The target is a bacterial DUF1565 domain-containing protein: MRVKQRVDIDVNYDCADSTGTYNLYWQTLDIDFNIEKEVHYVEPSGSCGGNTPCYLTIQEAIDAAGSRATIKIAEGRYYEDLTLSSPKVLTLQGGWDTAFTTRTSNTTVDSLSISSGTVTAEYLICQ

Our starting binder is a nanobody, numbered sequentially along its chain: EVQLVESGGGLVQAGGSLRLSCVASGITVEKSSLAWYRQPPGNERDWVATIYGRGMYYADSVKGRFTVSRDNAKNTLYLQMNSLEPEDTATYYCWDFDNKIWGQGTLVTVSS

Backbone model:
């Protein structure tokens, strides 16, 4: 059984100014009957195990996401300074294998800066 | 208008090294998301390495042996291949993710 925690990261957060993994379990199900689940995939080979839409970079997925989306990110080290500057509510799920079937590790980025919107981060490390 | 031209392939003995070049026109390699792929004889093209921004990413089979890099002044992408093995025998292609353009390929043959 895998135990994971979720961390809500709000406006004006910059994880480059702090270290460590923030894993805070947050379980609240807010479902609007008119909202479709939106999922984007990130993996540097461009295949994402056949899942679509597939992006090379986490920032491309953030930019392409609608107002509420989940971004599934393959495990590994991404050399990106991530930004969110629009009022989106995103879940960044790091640590996936390249087929996106199991989560066994972490995703590491350079930084995450939020000037607008909300990010829930799972298995995401800033370094 | 976008064009990618690979070179540097050839015959090399196992344990040897080669450097492949991909000269680009119509794009700026510094600002592009570029990759190397390879196609072994009779097989599909396999991902080898990706470079964008500061990031360099490798397939597990080549980690520690291959290095992707670029020379922005020459608008050229490189693949340095060290400790070559017979299974590295393939036609090597560069790929531009943004424009979805392949180069024509350069053949690398690694003899045992």

Every structure and every effect on binding that follows is computed, not measured.

## Variant 1: T50G+Y57L

Looking at T50G+Y57L, the predicted binding verdict is strongly unfavorable, so the starting design remains our template, the best design so far. In it, the binder's Thr50 hydrogen-bonds to the backbone of target Pro44, and its CDR2 neighbor Tyr57 rests against target Pro44 and Tyr78. The variant cannot be placed reliably on the target. We have removed a small polar side chain and an aromatic ring together, and either loss could be responsible.

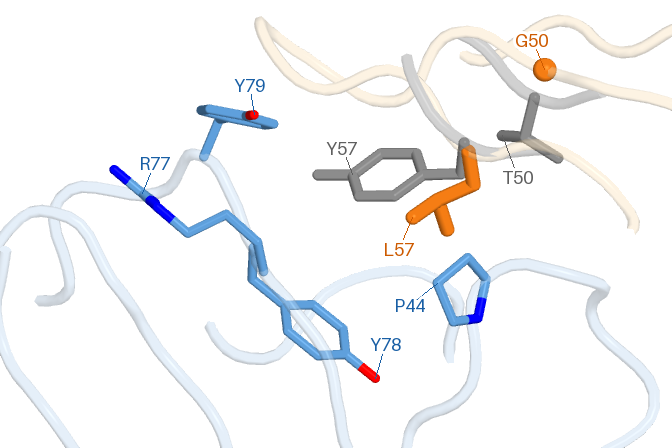
T50G+Y57L is laid onto the template's pose near target Pro44 and Tyr78, with old side chains gray, new ones orange and target residues blue. The close-ups each come from a single predicted structure, whose polar contacts are dashed; the discussion ignores those that don't recur across predictions.

## Variant 2: T50M+R54V

Binding after T50M+R54V is predicted to fall sharply. In the template, Arg54 of CDR2 forms salt bridges with target Asp81 and Asp110, which a short, uncharged valine cannot do. Methionine, meanwhile, replaces the binder's Thr50 with something longer that has no hydroxyl. Both are plausible costs, but we have no trustworthy complex to inspect.

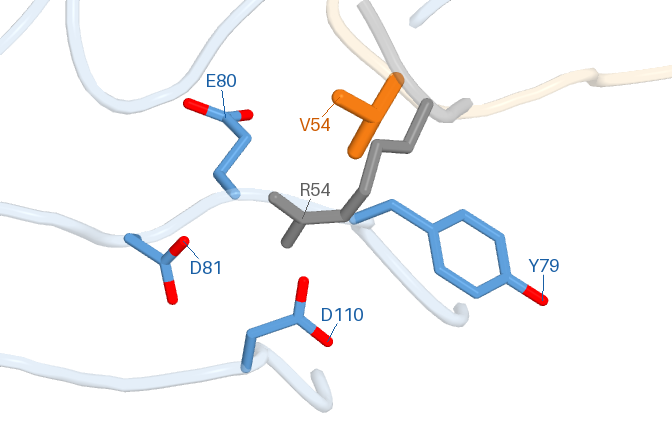
R54V is overlaid on the template's pose beside target Asp81 and Asp110.

## Variant 3: Y57F+F97Q

With Y57F+F97Q in place, the target is expected to be engaged far less well than by the template. Binder position 57 keeps its ring and loses only a hydroxyl. In CDR3, Phe97 lies against target Leu56, and polar glutamine is probably a poor partner for that leucine. No clear binding mode emerges, and we cannot separate the two effects.

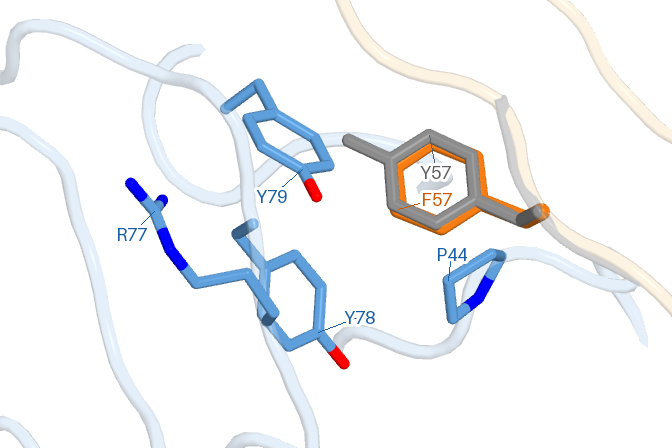
Y57F is shown in the template's pose near target Pro44, Tyr78 and Tyr79.

## Variant 4: S33R+M56P

We put S33R+M56P on the binder, and predicted affinity increases. In CDR1, Ser33 only grazes target Leu56, whereas arginine lies against it and forms a salt bridge with target Glu60. That suits arginine, with its hydrocarbon stem and charged tip. The binder's Tyr52 also gains a hydrogen bond to the backbone of target Leu56.

In CDR2, position 56 just brushes target Tyr79 as either methionine or proline. The contacts point to Arg33, though proline might help by stiffening the loop. Both substitutions enter the template.

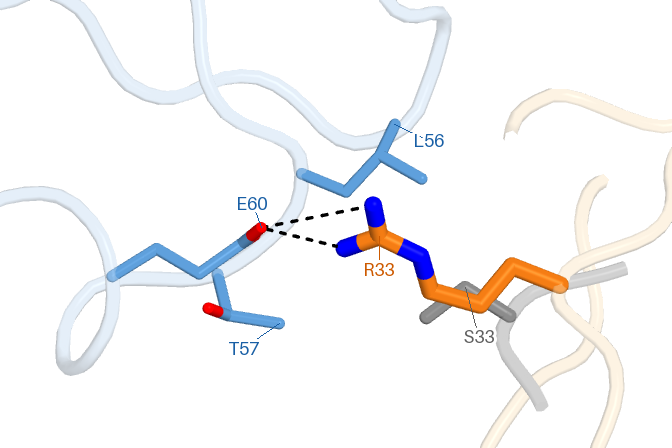
S33R is shown with target Leu56, Thr57 and Glu60.

## Variant 5: T28D+F97H

For T28D+F97H, the computed verdict on binding is unfavorable. Position 28, in CDR1, makes no lasting contact before or after. The binder's Phe97 now touches target Ser45 and Leu56, and histidine keeps only the leucine contact. A smaller, more polar ring may cover this patch less well, although the added charge at 28 could also matter.

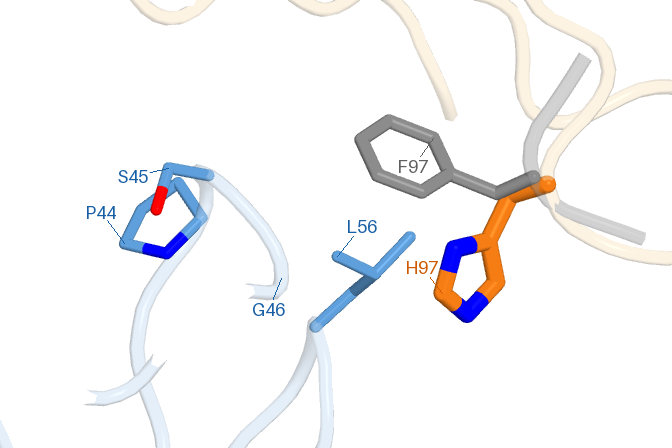
F97H appears beside target Ser45 and Leu56.

## Variant 6: T50R

Modelled binding after T50R is greatly reduced. This is a single substitution, so we can assign the loss to binder position 50. Threonine there hydrogen-bonds to the backbone of target Pro44, while the arginine variant finds no convincing placement. Probably a long, charged side chain does not fit where the two proteins come so close.

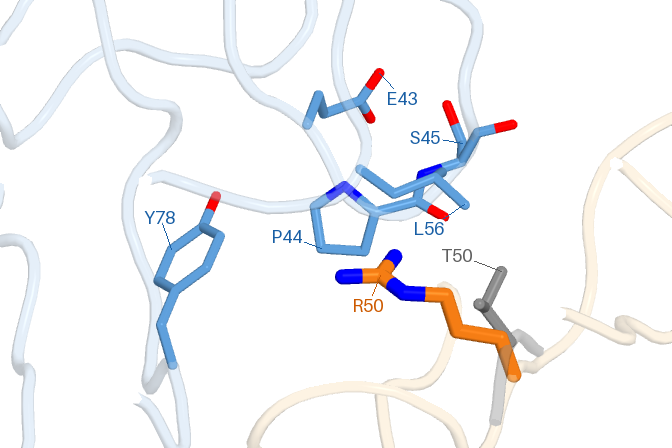
T50R is superimposed on the template's pose near target Glu43, Pro44 and Ser45.

## Variant 7: G55D+P56T

With G55D+P56T in place, predicted engagement is far worse than the template's. Gly55 and Pro56 of CDR2 hardly reach target Tyr79, so lost contacts do not explain why the complex becomes uncertain. Glycine permits unusual backbone angles and proline restricts them, so replacing both may reshape the loop that carries Arg54 and Tyr57.

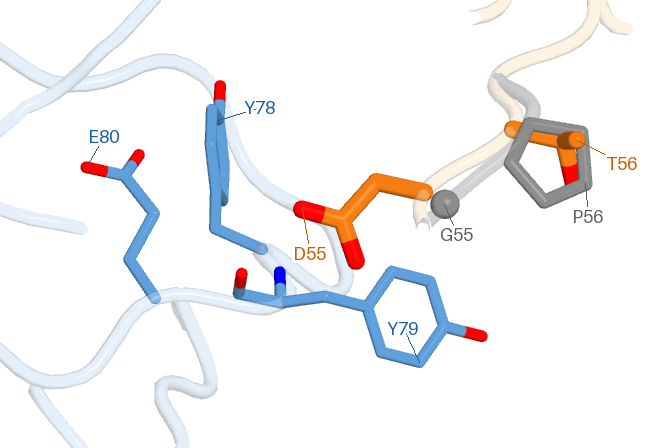
G55D+P56T is laid onto the template's pose by target Tyr78, Tyr79 and Glu80.

## Variant 8: R33Y+L34M

We put R33Y+L34M on the binder, and computed affinity drops steeply. Tyrosine cannot reproduce the salt bridge from the binder's Arg33 to target Glu60. Next door in CDR1, Leu34 has no stable contact with the target, so any effect of methionine is probably indirect. The lost charge is a reasonable suspect, but there is no dependable structure to check.

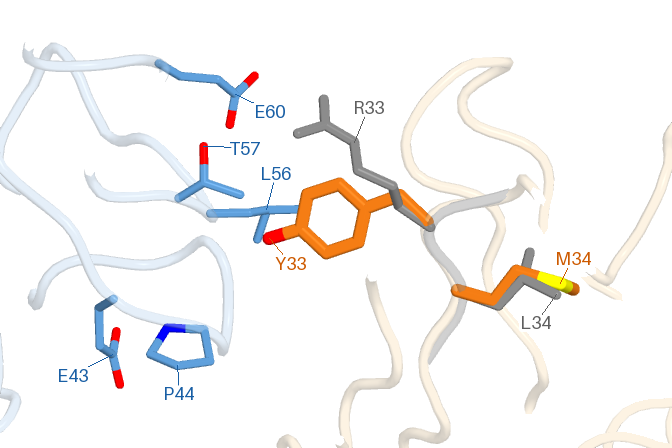
R33Y+L34M is overlaid on the template's pose near target Leu56 and Glu60.

## Variant 9: Y52L+F97Y

Looking at Y52L+F97Y, the predicted binding verdict is favorable, and both substitutions join the template. In CDR2, Leu52 still leans on target Leu56, but gives up tyrosine's hydrogen bond to that residue's backbone and its contact with target Thr57. In CDR3, Tyr97 keeps the contacts with target Ser45 and Leu56 and adds a hydrogen bond to the Ser45 backbone. The binder's Trp47 loses touch with target Pro44. This pair alone cannot tell us which substitution brings the gain.

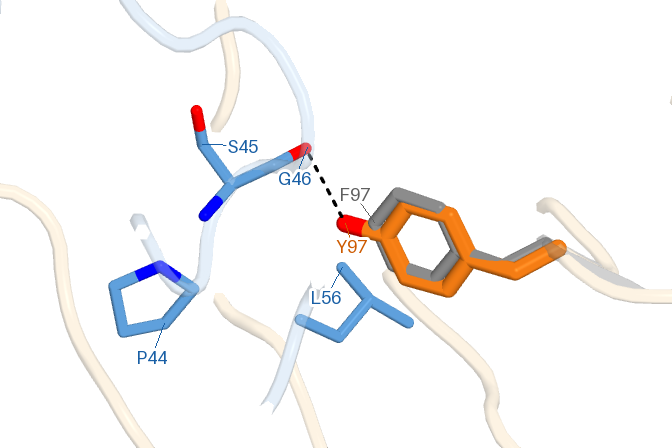
F97Y is shown with target Pro44, Ser45, Gly46 and Leu56.

## Variant 10: L52K+Y57F

Binding after L52K+Y57F is expected to be much weaker. Lysine brings a charge to where the binder's Leu52 meets nonpolar target Leu56. In this template, Tyr57 sits against target Pro44, Tyr78 and Tyr79 and hydrogen-bonds to the Tyr79 backbone, a bond that may depend on the hydroxyl phenylalanine lacks. Either change could explain why no well-defined complex appears.

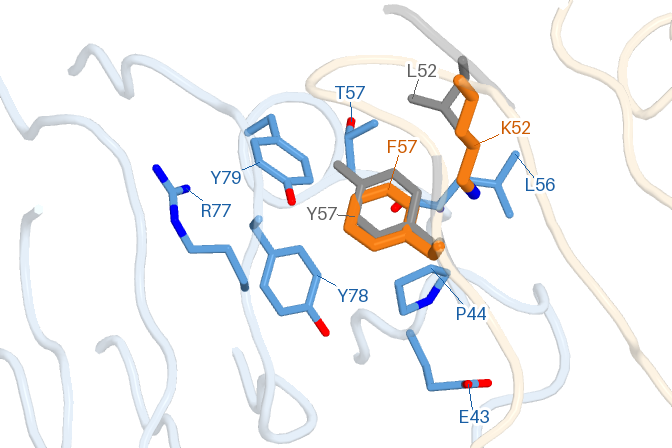
L52K+Y57F is drawn in the template's pose with target Pro44, Leu56, Tyr78 and Tyr79.

## Variant 11: G55P+Y57L

With G55P+Y57L in place, modelled binding falls far below the template's. Leucine has neither the flat ring nor the hydroxyl that the binder's Tyr57 presents near target Tyr78 and Tyr79. Proline at 55 may also force CDR2 out of a shape that glycine allows. The variant's placement is unresolved, so both ideas remain inferences.

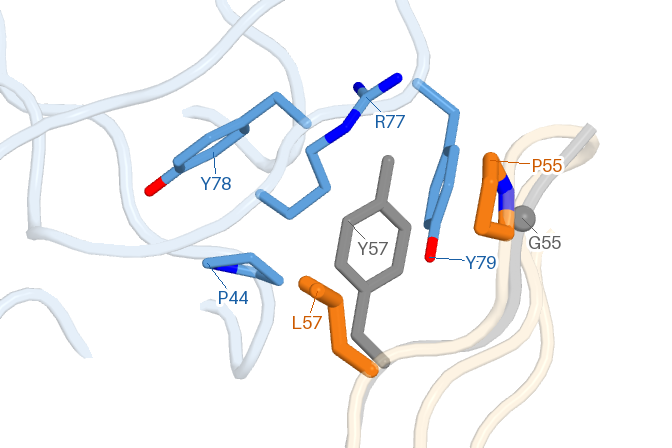
G55P+Y57L is superimposed on the template's pose near target Pro44, Tyr78 and Tyr79.

## Variant 12: R54H+Y97S

The binder takes R54H+Y97S, and predicted affinity decreases greatly. The template's Arg54 lies against target Tyr79, hydrogen-bonds to its backbone and pairs with target Asp81 and Asp110. Histidine, shorter and mostly neutral, is unlikely to do all that. Serine at binder position 97 removes the ring covering target Ser45 and Leu56. With two patches altered at once, we get no credible bound arrangement.

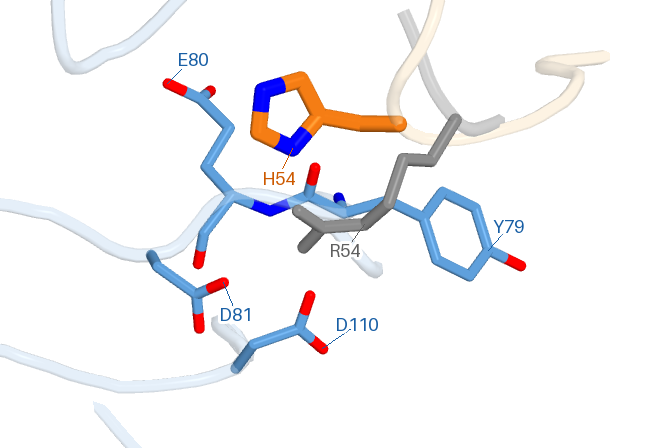
R54H is laid onto the template's pose beside target Tyr79, Asp81 and Asp110.

## Variant 13: L52T+Y97L

For L52T+Y97L, the computed binding verdict is heavily unfavorable. Threonine at binder position 52 offers target Leu56 less nonpolar surface, and leucine at 97 lacks the ring and hydroxyl that tyrosine brings to target Ser45. The complex is too uncertain to read, but shrinking two partners of the same target leucine may leave it poorly covered.

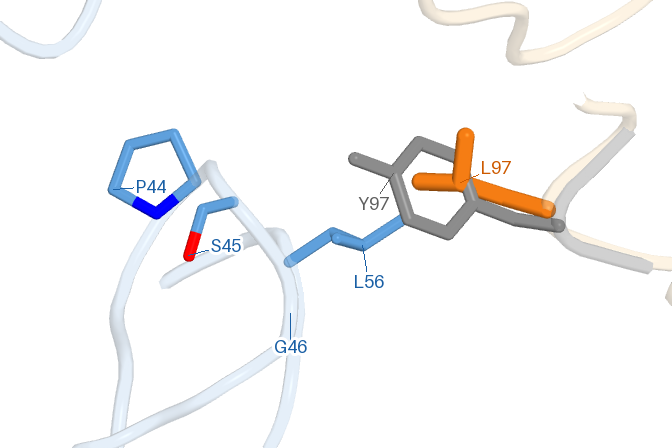
Y97L is overlaid on the template's pose next to target Ser45 and Leu56.

## Variant 14: L52Y

Predicted binding after L52Y is reduced. Restoring the binder's tyrosine brings back its hydrogen bond to the backbone of target Leu56 and its contact with target Thr57, and binder Trp47 meets target Pro44 again. So we have more contacts and a poorer result, which the contacts do not explain. Leucine may simply fit more comfortably, and this reversal shows that it contributes in its own right.

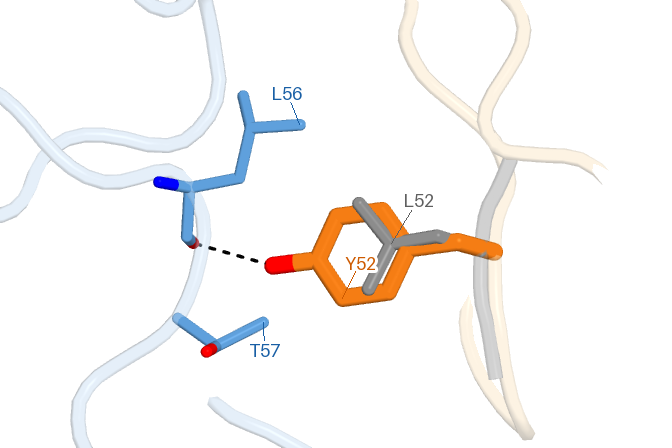
L52Y appears with target Leu56 and Thr57.

## Variant 15: G55Y+Y57N

With G55Y+Y57N in place, the target is predicted to be held far more weakly than by the template. Asparagine can form hydrogen bonds, but it lacks the broad face that the binder's Tyr57 lays against target Pro44, Tyr78 and Tyr79. A ring in place of binder Gly55 does not compensate and may distort the loop. No reliable binding mode remains.

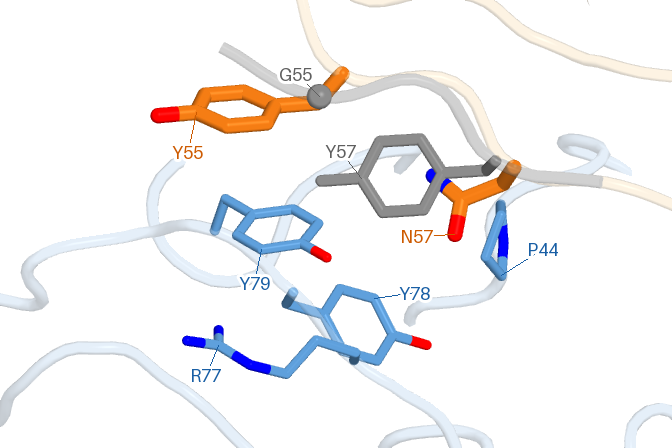
G55Y+Y57N is shown near target Pro44, Tyr78 and Tyr79.

## Variant 16: Y97F

We put Y97F on the binder, and computed affinity roughly matches that of the template, which keeps Tyr97. Phenylalanine loses the hydrogen bond to the backbone of target Ser45 but still covers Ser45 and Leu56, while binder Trp47 regains target Pro44. The ring therefore seems to matter more than the hydroxyl. Together with the L52Y result, this suggests that Leu52 supplies most of the gain from Y52L+F97Y.

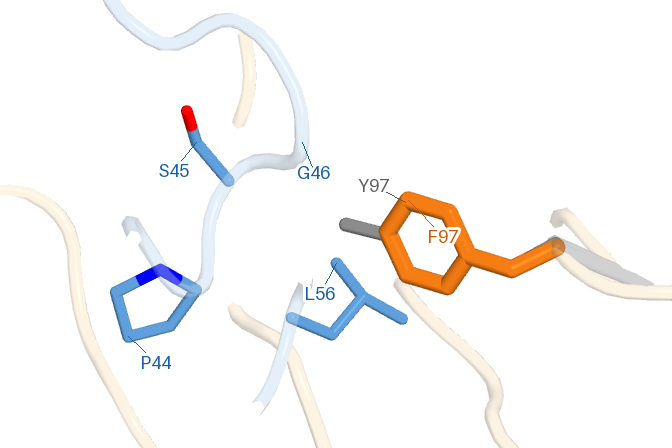
Y97F is drawn beside target Ser45 and Leu56.

## Variant 17: T50G

Looking at T50G, the modelled binding verdict is strongly unfavorable. Glycine removes the whole side chain from the binder residue that hydrogen-bonds to the backbone of target Pro44, and the nanobody no longer has a definite position on the target. Being small is evidently insufficient here. The hydroxyl is probably needed, though extra backbone flexibility could also hurt.

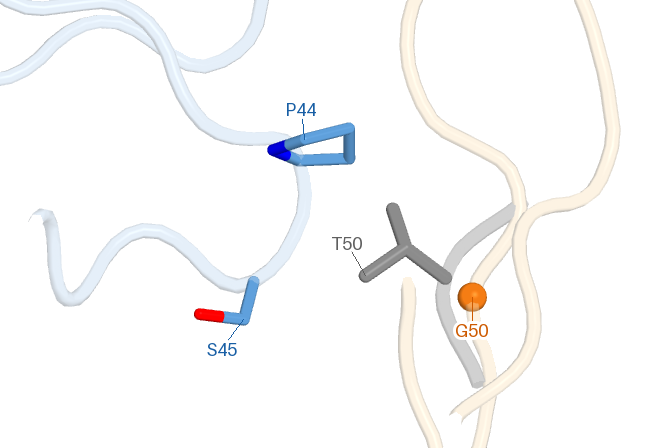
T50G is laid onto the template's pose by target Pro44 and Ser45.

## Variant 18: R33N+R54Q

Binding after R33N+R54Q is predicted to be greatly reduced. Both binder arginines become neutral amides, which cannot form the salt bridges to target Glu60, Asp81 and Asp110. We get no convincing complex. Polarity alone seems a poor replacement for charge and reach, although we cannot divide the loss between the two sites.

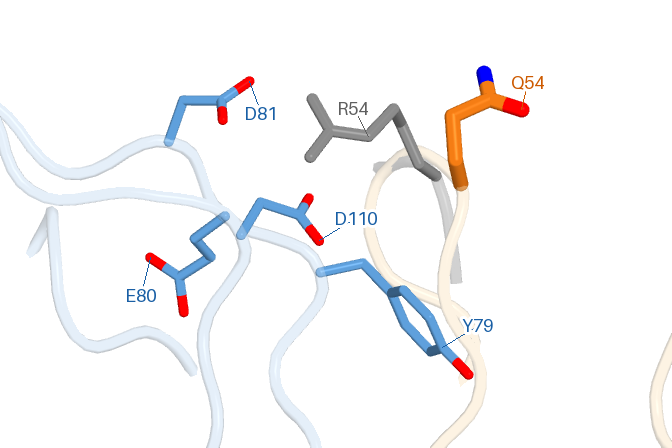
R54Q appears with target Tyr79, Asp81 and Asp110.

## Variant 19: T50S

With T50S in place, the target is predicted to be engaged better than by the template, and we carry the substitution forward. The binder's Ser50 preserves the hydrogen bond to the backbone of target Pro44, and its Leu52 now also rests against that proline. Serine is threonine without the methyl group, so it may allow a closer fit while keeping the hydroxyl that glycine, methionine and arginine all lack.

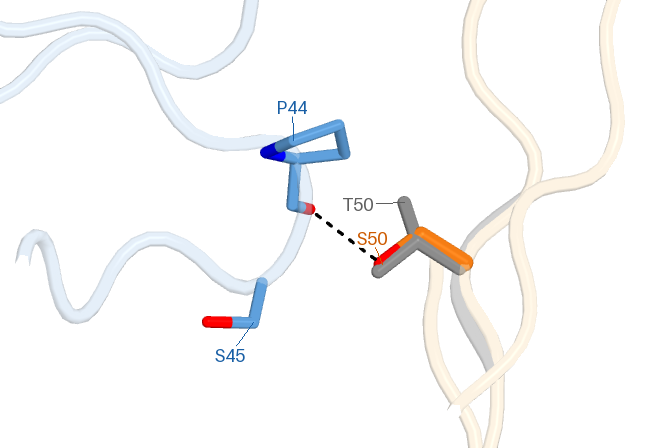
T50S is shown beside target Pro44 and Ser45.

## What this target wants

The best design carries S33R+T50S+Y52L+M56P+F97Y and is predicted, with a confidently modelled interface, to bind far better than the start: EVQLVESGGGLVQAGGSLRLSCVASGITVEKSRLAWYRQPPGNERDWVASILGRGPYYADSVKGRFTVSRDNAKNTLYLQMNSLEPEDTATYYCWDYDNKIWGQGTLVTVSS

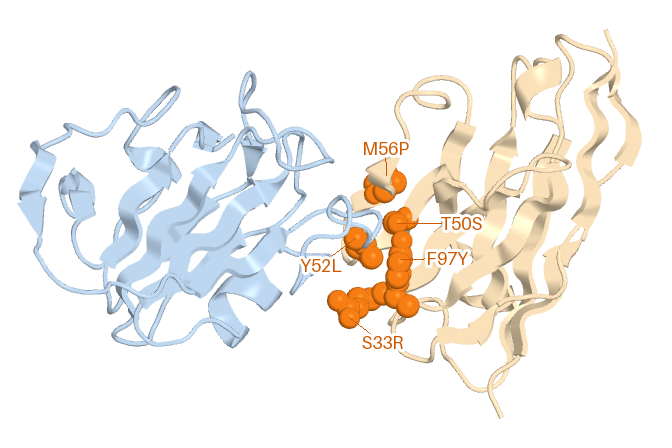
The whole final complex shows the target in pale blue, the binder in pale orange and the side chains that differ from the start as orange spheres.

The predictions favor long, positive side chains facing the target's acids: Arg33 for target Glu60, and Arg54 for target Asp81 and Asp110. Around target Pro44, Ser45 and Leu56, they favor leucine over tyrosine at binder position 52, and either tyrosine or phenylalanine at 97. Binder position 50 does best with a small hydroxyl side chain, preferably serine, for the backbone of target Pro44.

The favored designs also keep Tyr57 against target Pro44, Tyr78 and Tyr79, and Gly55 in the same loop. Support for these two, as for the arginines and Pro56, comes only from paired substitutions. The framework's Tyr37 and Trp47 both meet target Ser45, but neither is varied here.

What should we avoid? The predictions argue against bulk or glycine at binder position 50, and against combinations that neutralize the arginines, replace Gly55 or Tyr57, or strip the ring from 97. They also caution us against choosing a side chain just because it adds a hydrogen bond.